The starting design is an 80-residue minibinder modelled against a MurR/RpiR family transcriptional regulator. It lays its helix against a largely hydrophobic surface formed by the target's helices, with its four strands alongside and its C-terminal tail reaching a target strand.

Target sequence: MDGASLKGATARLASARRVRVHGVRQFHSLASFLTYCLGMVRSDVALLDEPRLRVAEALSQLEPGDVVIVASCAPYTRSVAEVGRVATANGQSVIAITDSRSSPLVPPAEHAFFIPHASSFTRTAWAHILSFAKRCSTSSPANWAIRR

Starting binder sequence: GGEERTRTARFNFGGYEITIVVTSREDDEGDEDYELTIFLVELDDGDDEPGPVRLVIEADDEDELKEALLEFLLLLFSDD

Modelled complex:
Amino acid sequence: MDGASLKGATARLASARRVRVHGVRQFHSLASFLTYCLGMVRSDVALLDEPRLRVAEALSQLEPGDVVIVASCAPYTRSVAEVGRVATANGQSVIAITDSRSSPLVPPAEHAFFIPHASSFTRTAWAHILSFAKRCSTSSPANWAIRR
Amino acid sequence: GGEERTRTARFNFGGYEITIVVTSREDDEGDEDYELTIFLVELDDGDDEPGPVRLVIEADDEDELKEALLEFLLLLFSDD
């Protein structure tokens, strides 16, 4: 895990003018989840193609200071691959969530994150949760029930 | 007296049910406190059934809450 990329992406999301999130097919649910969660703590977060914009129209409406999150794994559609490329060409910061470092979502992204393989997700989540809990434990008690 | 507002998001990802609860509470002096509660419940209940993992983070202001949630969400997608 690259700590500089995590810190950089966090800062981008915290300071973004608007955040737009895009995911298609099975990744639409992830995009919706991220949109809702981010919206709990900041304003101006929406799915890229909401309320019923075509992707091309949505991309044309992006403005300076907007941050775009794009999430997809193989197989990639042309549309999904174009989102990051067009947003970056227009001057927006792009955060990619994808399956491999060779994904077409990676080159245009300022920051890229990689979905853990299903068999390693539990191990990865524990490491990150434990590290996160250690950083938070000095200000409040954490109620912690871990089994493994 | 003070008011408490709670927002909840629930999602299945990576073999887990993830529940995020954001609570804000205003005391009588108008100061706001925030609490971020995260539950991870593994969907696989085979021979290794971990109980829920519960993490509670208190924040003194909205910026602390925002940073904690943003960091957690991105950490979900960090590989080894």

All structures and changes in binding described here are computed predictions, and none has been confirmed by measurement. Mutations are always in the binder, and each design is built on and compared with the reference, the best design so far.

## Design 1: I20A/F72Y

I20, on strand 2, rests against target M40, and F72, on the helix, against target I129 and F132. With I20A/F72Y, predicted affinity falls far below the reference, and no reliable bound arrangement emerges. Alanine may leave a gap, or the tyrosine hydroxyl may be buried without a partner.

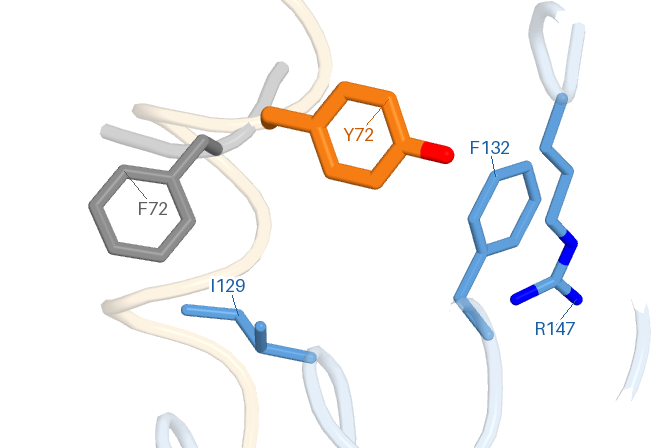
F72Y beside target I129 and F132, with the old side chain gray, the new one orange and target residues blue. Only one of the repeated predictions is pictured each time, with dashes for its possible hydrogen bonds; only those that persist from model to model count as bonds in the text.

## Design 2: R7E/E42Q

R7, on strand 1, lies against target M40 and hydrogen-bonds to its backbone, while E42, on strand 3, grazes target T122. The predicted effect of R7E/E42Q on binding is unfavorable. E7 only brushes target M40, and Q42 has no lasting contact. Glutamate cannot replace arginine as a hydrogen-bond donor, which probably contributes.

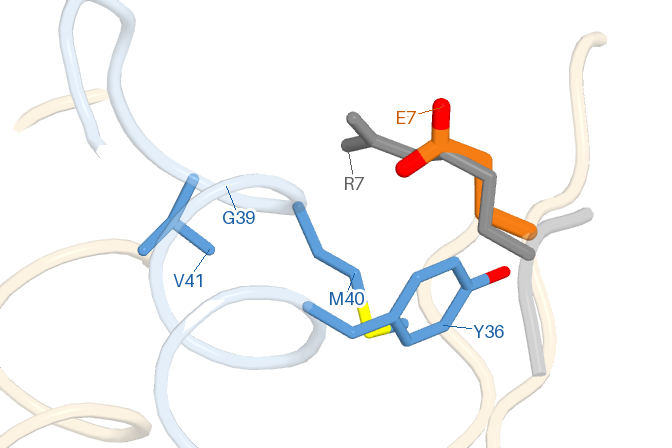
R7E with target Y36, M40 and V41.

## Design 3: L69R/F72S

On the helix, L69 meets target V41, and F72 meets target I129 and F132. Modelled affinity after L69R/F72S turns out much lower, and the binder cannot be placed with confidence. A charge and a small polar group are likely poor partners for these nonpolar side chains.

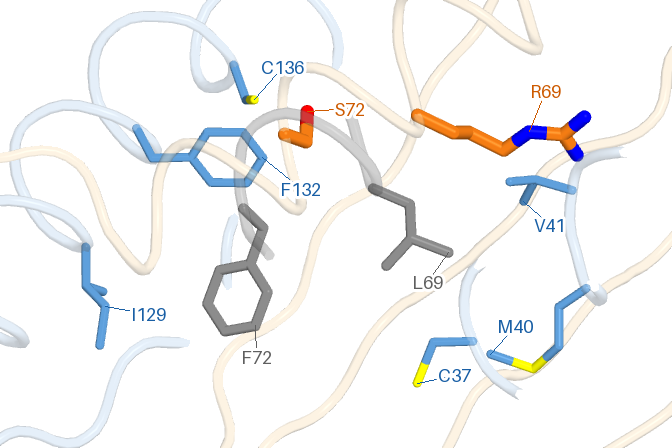
L69R/F72S, overlaid on the reference pose, with target V41, I129 and F132.

## Design 4: A9L/F77I

A9, on strand 1, touches target Y36. In the tail, F77 sits among target L30, L34 and I97 and shares a backbone hydrogen bond with target F114. A9L/F77I sharply decreases predicted affinity and yields no dependable complex. Leucine may crowd the strand, or the branched isoleucine may fit poorly where a flat ring sat.

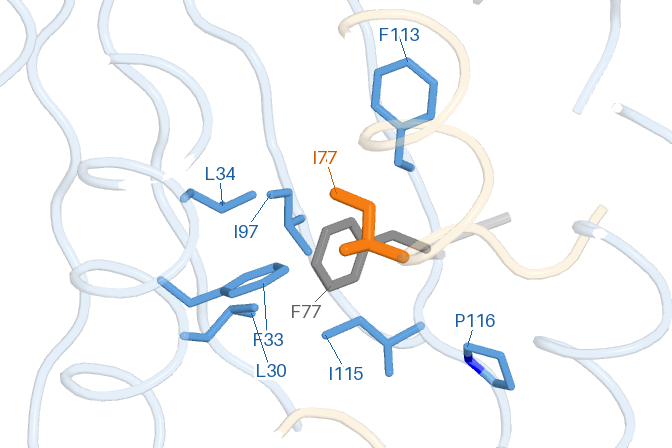
F77I among target L30, L34, I97 and I115.

## Design 5: L69Y/L75I

L69 contacts target V41. Farther along the helix, L75 touches target L6, H128 and F132, and its backbone hydrogen-bonds to that histidine. The computed effect of L69Y/L75I on binding is about neutral, so the starting design remains the reference.

Y69 covers target C37, M40 and V41 and hydrogen-bonds to the cysteine's backbone. I75 keeps its neighbors but loses its hydrogen bond, and binder I20 and L65 lose packing. The gains and losses plausibly cancel.

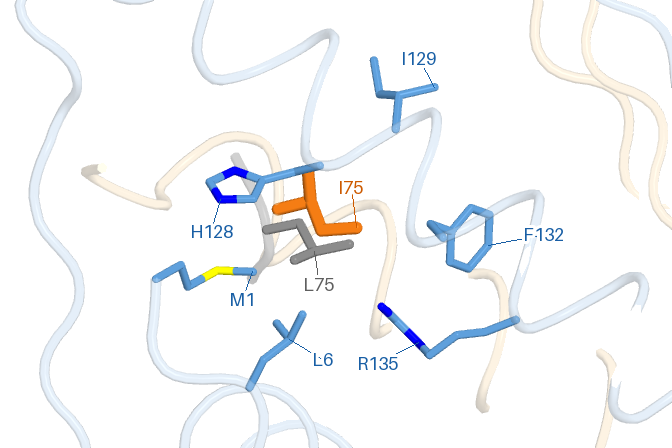
L75I with target L6, H128 and F132.

## Design 6: E42R/F77E

E42 lightly touches target T122, and F77 occupies the pocket lined by target L30, L34 and I97. Predicted affinity following E42R/F77E is far lower, with no well-defined binding mode. Burying a carboxylate in a hydrophobic pocket is the likelier cost, although the arginine may add to it.

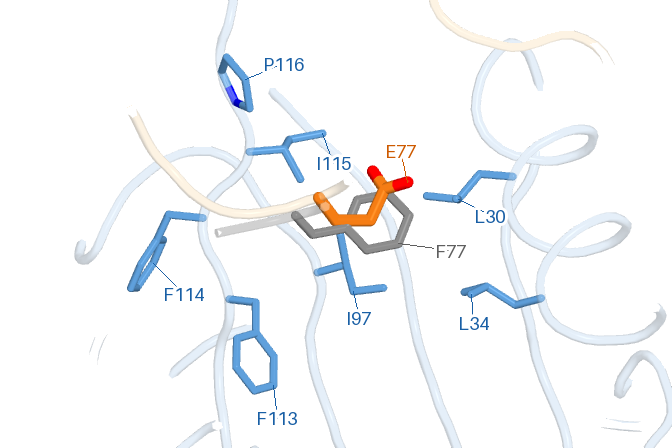
F77E with target L30, L34 and I97.

## Design 7: F11A/L73R

F11, on strand 1, covers target S29, L30 and F33, while L73, on the helix, meets target F33 and C37. F11A/L73R greatly reduces expected affinity, leaving the binder's position unresolved. Both mutations could disrupt packing around target F33, one by removing a ring and the other by introducing a charge.

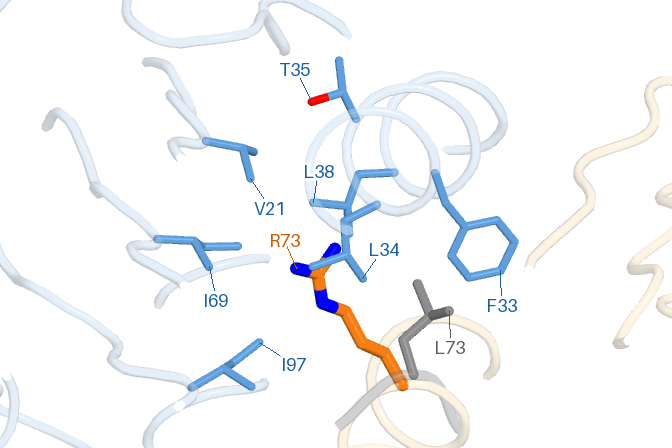
L73R, overlaid on the reference pose, with target F33, L34 and L38.

## Design 8: I20V/V53K

I20 leans on target M40, and V53, on strand 4, on target W126 and I146. The predicted effect of I20V/V53K on binding is favorable, and both mutations enter the reference.

V20 reaches target C37 as well as M40. K53 retains target W126, and binder L40 shifts from target I129 to that tryptophan. Valine may let the sheet settle while keeping more nonpolar bulk than alanine, and lysine's long chain can lie along an aromatic ring. Either mutation could account for the gain.

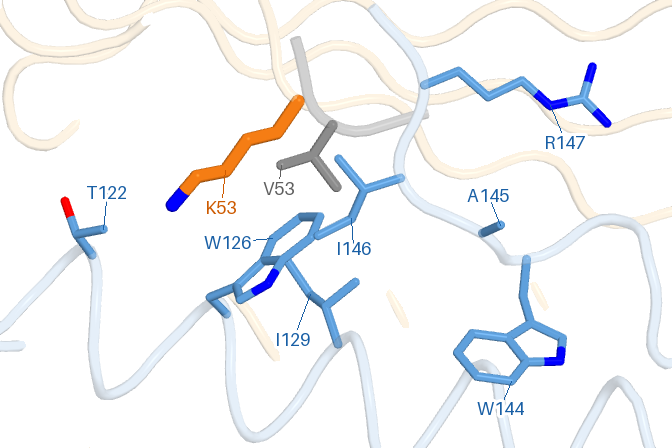
V53K with target W126 and I146.

## Design 9: Y16T/D80N

Y16, on strand 2, contacts target F121 and T122, hydrogen-bonding to the latter. The terminal D80 skims target M1 and T124. Computed affinity after Y16T/D80N turns out higher, and the pair is carried forward.

T16 keeps the same interactions, while N80 only brushes target M1, D2 and H128. Binder I18, E42 and F77 gain packing against target F121, T122 and I115, respectively, although binder E71 loses its salt bridge to target R135. The smaller threonine may let its neighbors approach, but its contribution is not isolated.

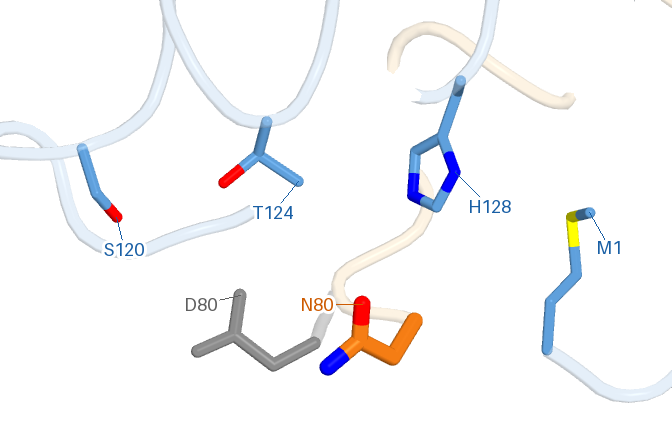
D80N with target M1, T124 and H128.

## Design 10: A59E/F77W

A59, on strand 4, shares a backbone hydrogen bond with target N143, and F77 now nestles among target L30, I97, I115 and F121. A59E/F77W decreases predicted affinity relative to the reference.

E59 loses the hydrogen bond and only grazes target S140 and N143, while binder V20 loses target M40. W77 preserves the pocket contacts. The missing bond may explain the decline, though strain from the larger ring is also possible.

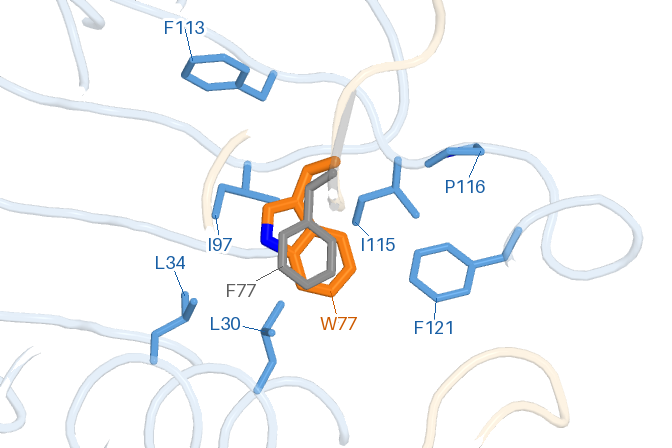
F77W among target L30, I97, I115 and F121.

## Design 11: L65A/F77Y

L65, on the helix, touches target V41, and F77 fills its hydrophobic pocket. The modelled effect of L65A/F77Y on binding is strongly unfavorable, and no credible pose is found. The pocket may offer the tyrosine hydroxyl no partner, while alanine probably falls short of target V41.

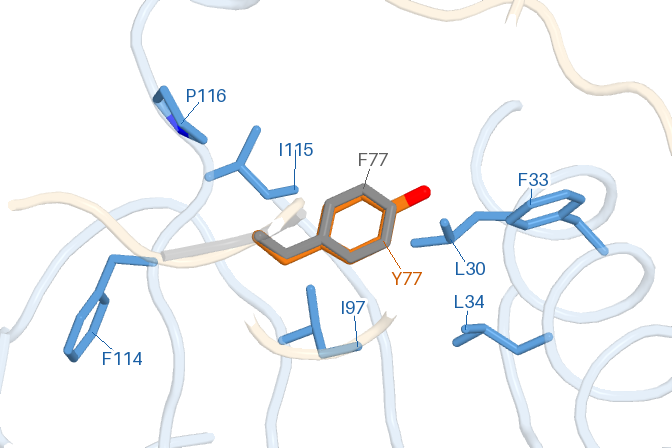
F77Y with target L30, I97 and I115.

## Design 12: I18E/L73V

I18, on strand 2, lies against target F121, and L73 against target F33, L34, C37 and L38. Predicted affinity following I18E/L73V is much lower, and the bound geometry is uncertain. Glutamate would put a charge beside a nonpolar ring, and valine is both shorter than leucine and less suited to a helix.

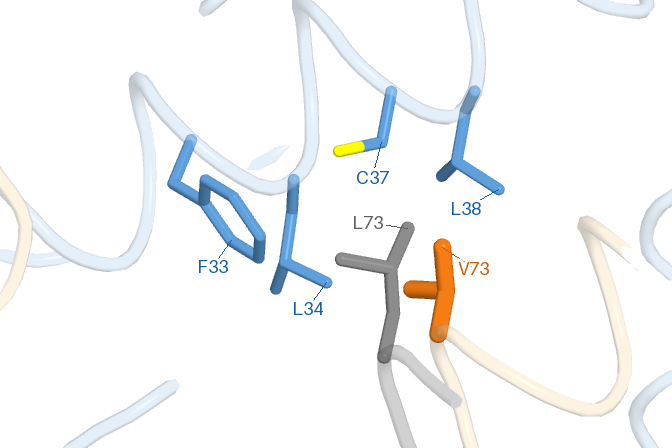
L73V with target F33, L34, C37 and L38.

## Design 13: D61Q/F77L

D61, in a loop, has no persistent target contact, whereas F77 touches target L30, I97, I115 and F121. With D61Q/F77L, computed affinity drops steeply.

L77 contacts target L30, L34 and I97 but misses I115 and F121, and binder V20, K66 and L73 also lose packing. Leucine seems to lack the ring's reach, suggesting that hydrophobicity alone is insufficient here, though D61Q may contribute.

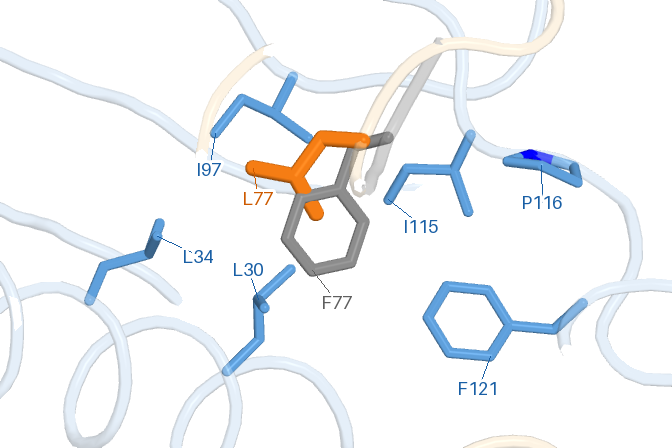
F77L with target L30, L34, I97, I115 and F121.

## Design 14: G15Y/I18Y

G15, in the loop before strand 2, makes no regular contact, and I18 rests on target F121. The expected effect of G15Y/I18Y on binding is severely unfavorable, with no convincing placement of the binder. The turn may need glycine's flexibility, or tyrosine may be too large at position 18.

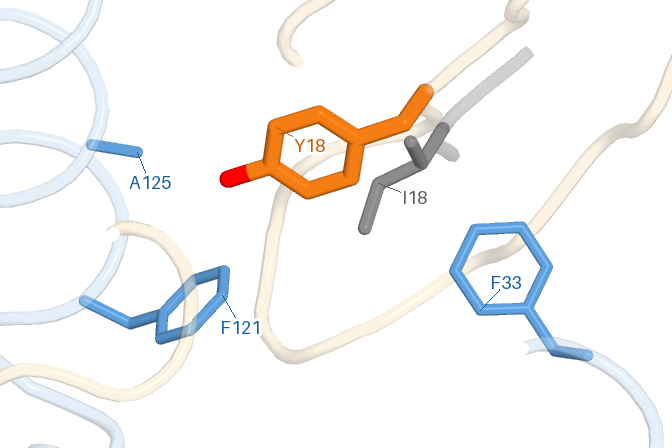
I18Y with target F33, F121 and A125.

## Design 15: P52T/L73F

P52, in a loop, touches target W126 and R148, while L73 fits among target F33, L34, C37 and L38. Predicted affinity after P52T/L73F turns out far lower.

T52 loses steady contact, and F73 keeps only target C37 and L38, with packing gained and lost elsewhere. The ring may not fit leucine's niche, and removing proline may loosen the loop.

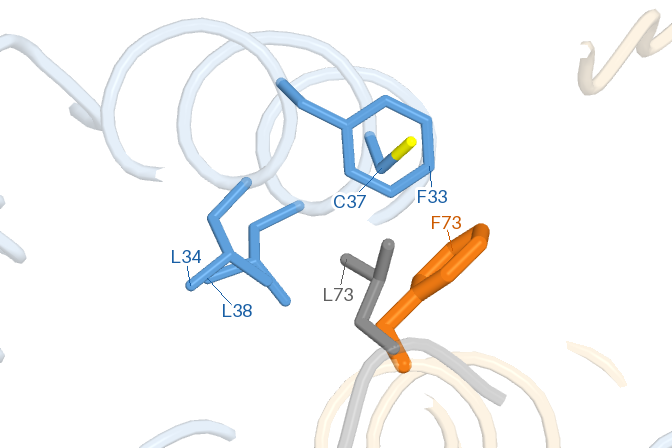
L73F with target F33, L34, C37 and L38.

## Design 16: I57V/L70I

I57, on strand 4, contacts target W144, and L70, on the helix, contacts target T10, L13 and A14. I57V/L70I increases predicted affinity, and this design becomes the reference.

V57 has no stable contact, while I70 keeps the same partners. In the tail, binder D79 gains packing against target P116, and binder F77 loses its backbone hydrogen bond with target F114. These contacts do not readily explain the improvement.

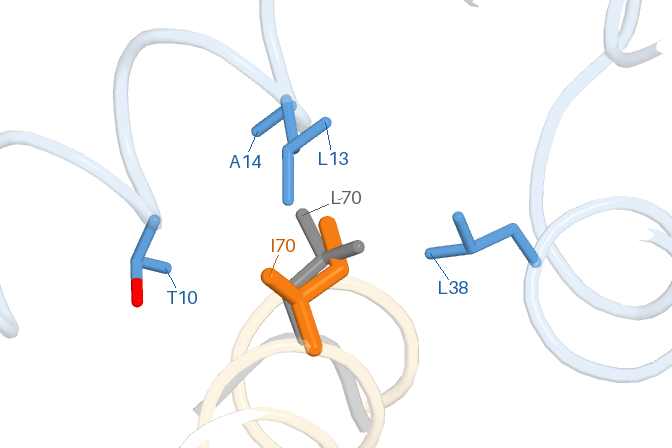
L70I with target T10, L13 and A14.

## Design 17: A9M/V57F

A9 sits against target F33 and Y36, while V57 has no consistent partner. The computed effect of A9M/V57F on binding is strongly unfavorable.

M9 adds target C37, and F57 reaches target N143 and W144. However, binder F13, E42 and L55 lose target I115, T122 and W126, respectively. The larger side chains may make their new contacts by displacing the rest of the sheet.

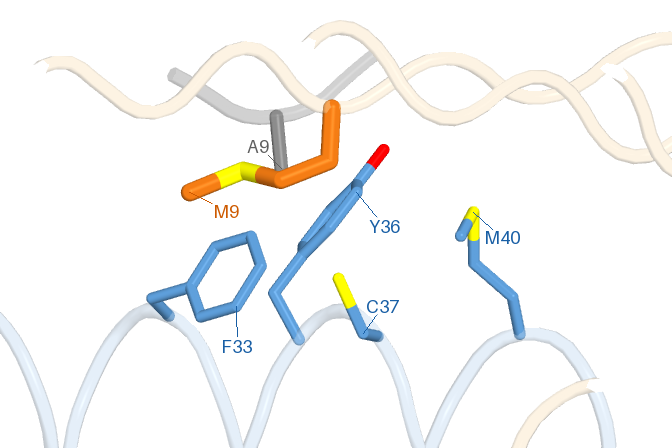
A9M with target F33, Y36 and C37.

## Design 18: L76K/S78P

L76, at the helix end, touches target I129, and the backbone of S78 hydrogen-bonds to target H128. Modelled affinity following L76K/S78P is much lower, and no trustworthy complex results. Lysine would bring charge to a nonpolar contact, while proline could distort the tail's backbone.

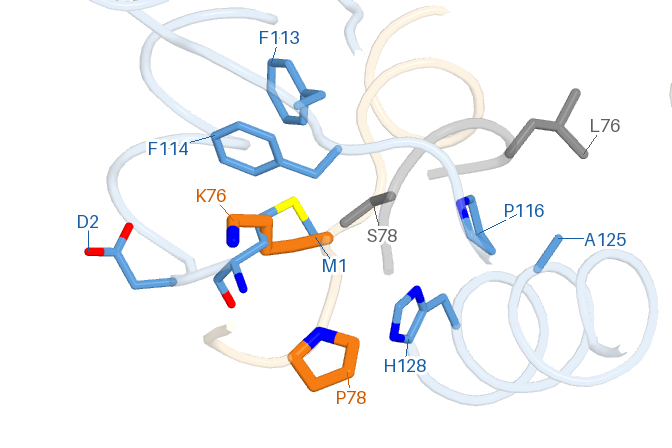
L76K/S78P, overlaid on the reference pose, with target F114, A125 and H128.

## The resulting binder

The best design is Design 16, which carries I20V/V53K, Y16T/D80N and I57V/L70I and is predicted to bind far better than the start.

Final binder sequence: GGEERTRTARFNFGGTEITVVVTSREDDEGDEDYELTIFLVELDDGDDEPGPKRLVVEADDEDELKEALIEFLLLLFSDN

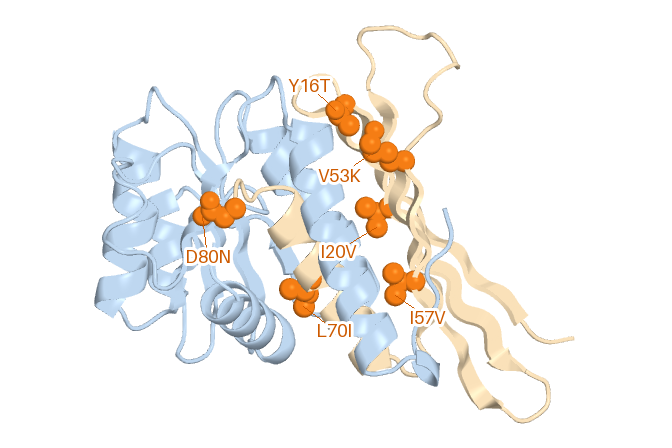
The final complex, with the target pale blue, the binder pale orange and side chains that differ from the start as orange spheres.

## What the target wants

The predictions favor a hydrophobic helix face with closely matched shapes. Binder I70 and L74 cover the area around target L13, binder L73 fits among target F33, L34, C37 and L38, and binder F72, L75 and L76 cover the patch around target I129 and F132. Phenylalanine is preferred at binder position 77, in the pocket of target L30, I97, I115 and F121. Every design that replaces binder F72, L73 or F77 fares worse, although each also carries another mutation.

On the binder's sheet, the predictions favor compact residues at A9, T16 and V20, a ring at F11 and an aliphatic side chain at I18. They also favor keeping R7 as a hydrogen-bond donor to the backbone of target M40, and accommodate K53 beside target W126.

The changes to avoid appear to be charges or hydroxyls at the central nonpolar contacts, added bulk at binder positions 9 and 18, and proline in the tail. The predicted gains come from mostly modest substitutions around an intact hydrophobic center.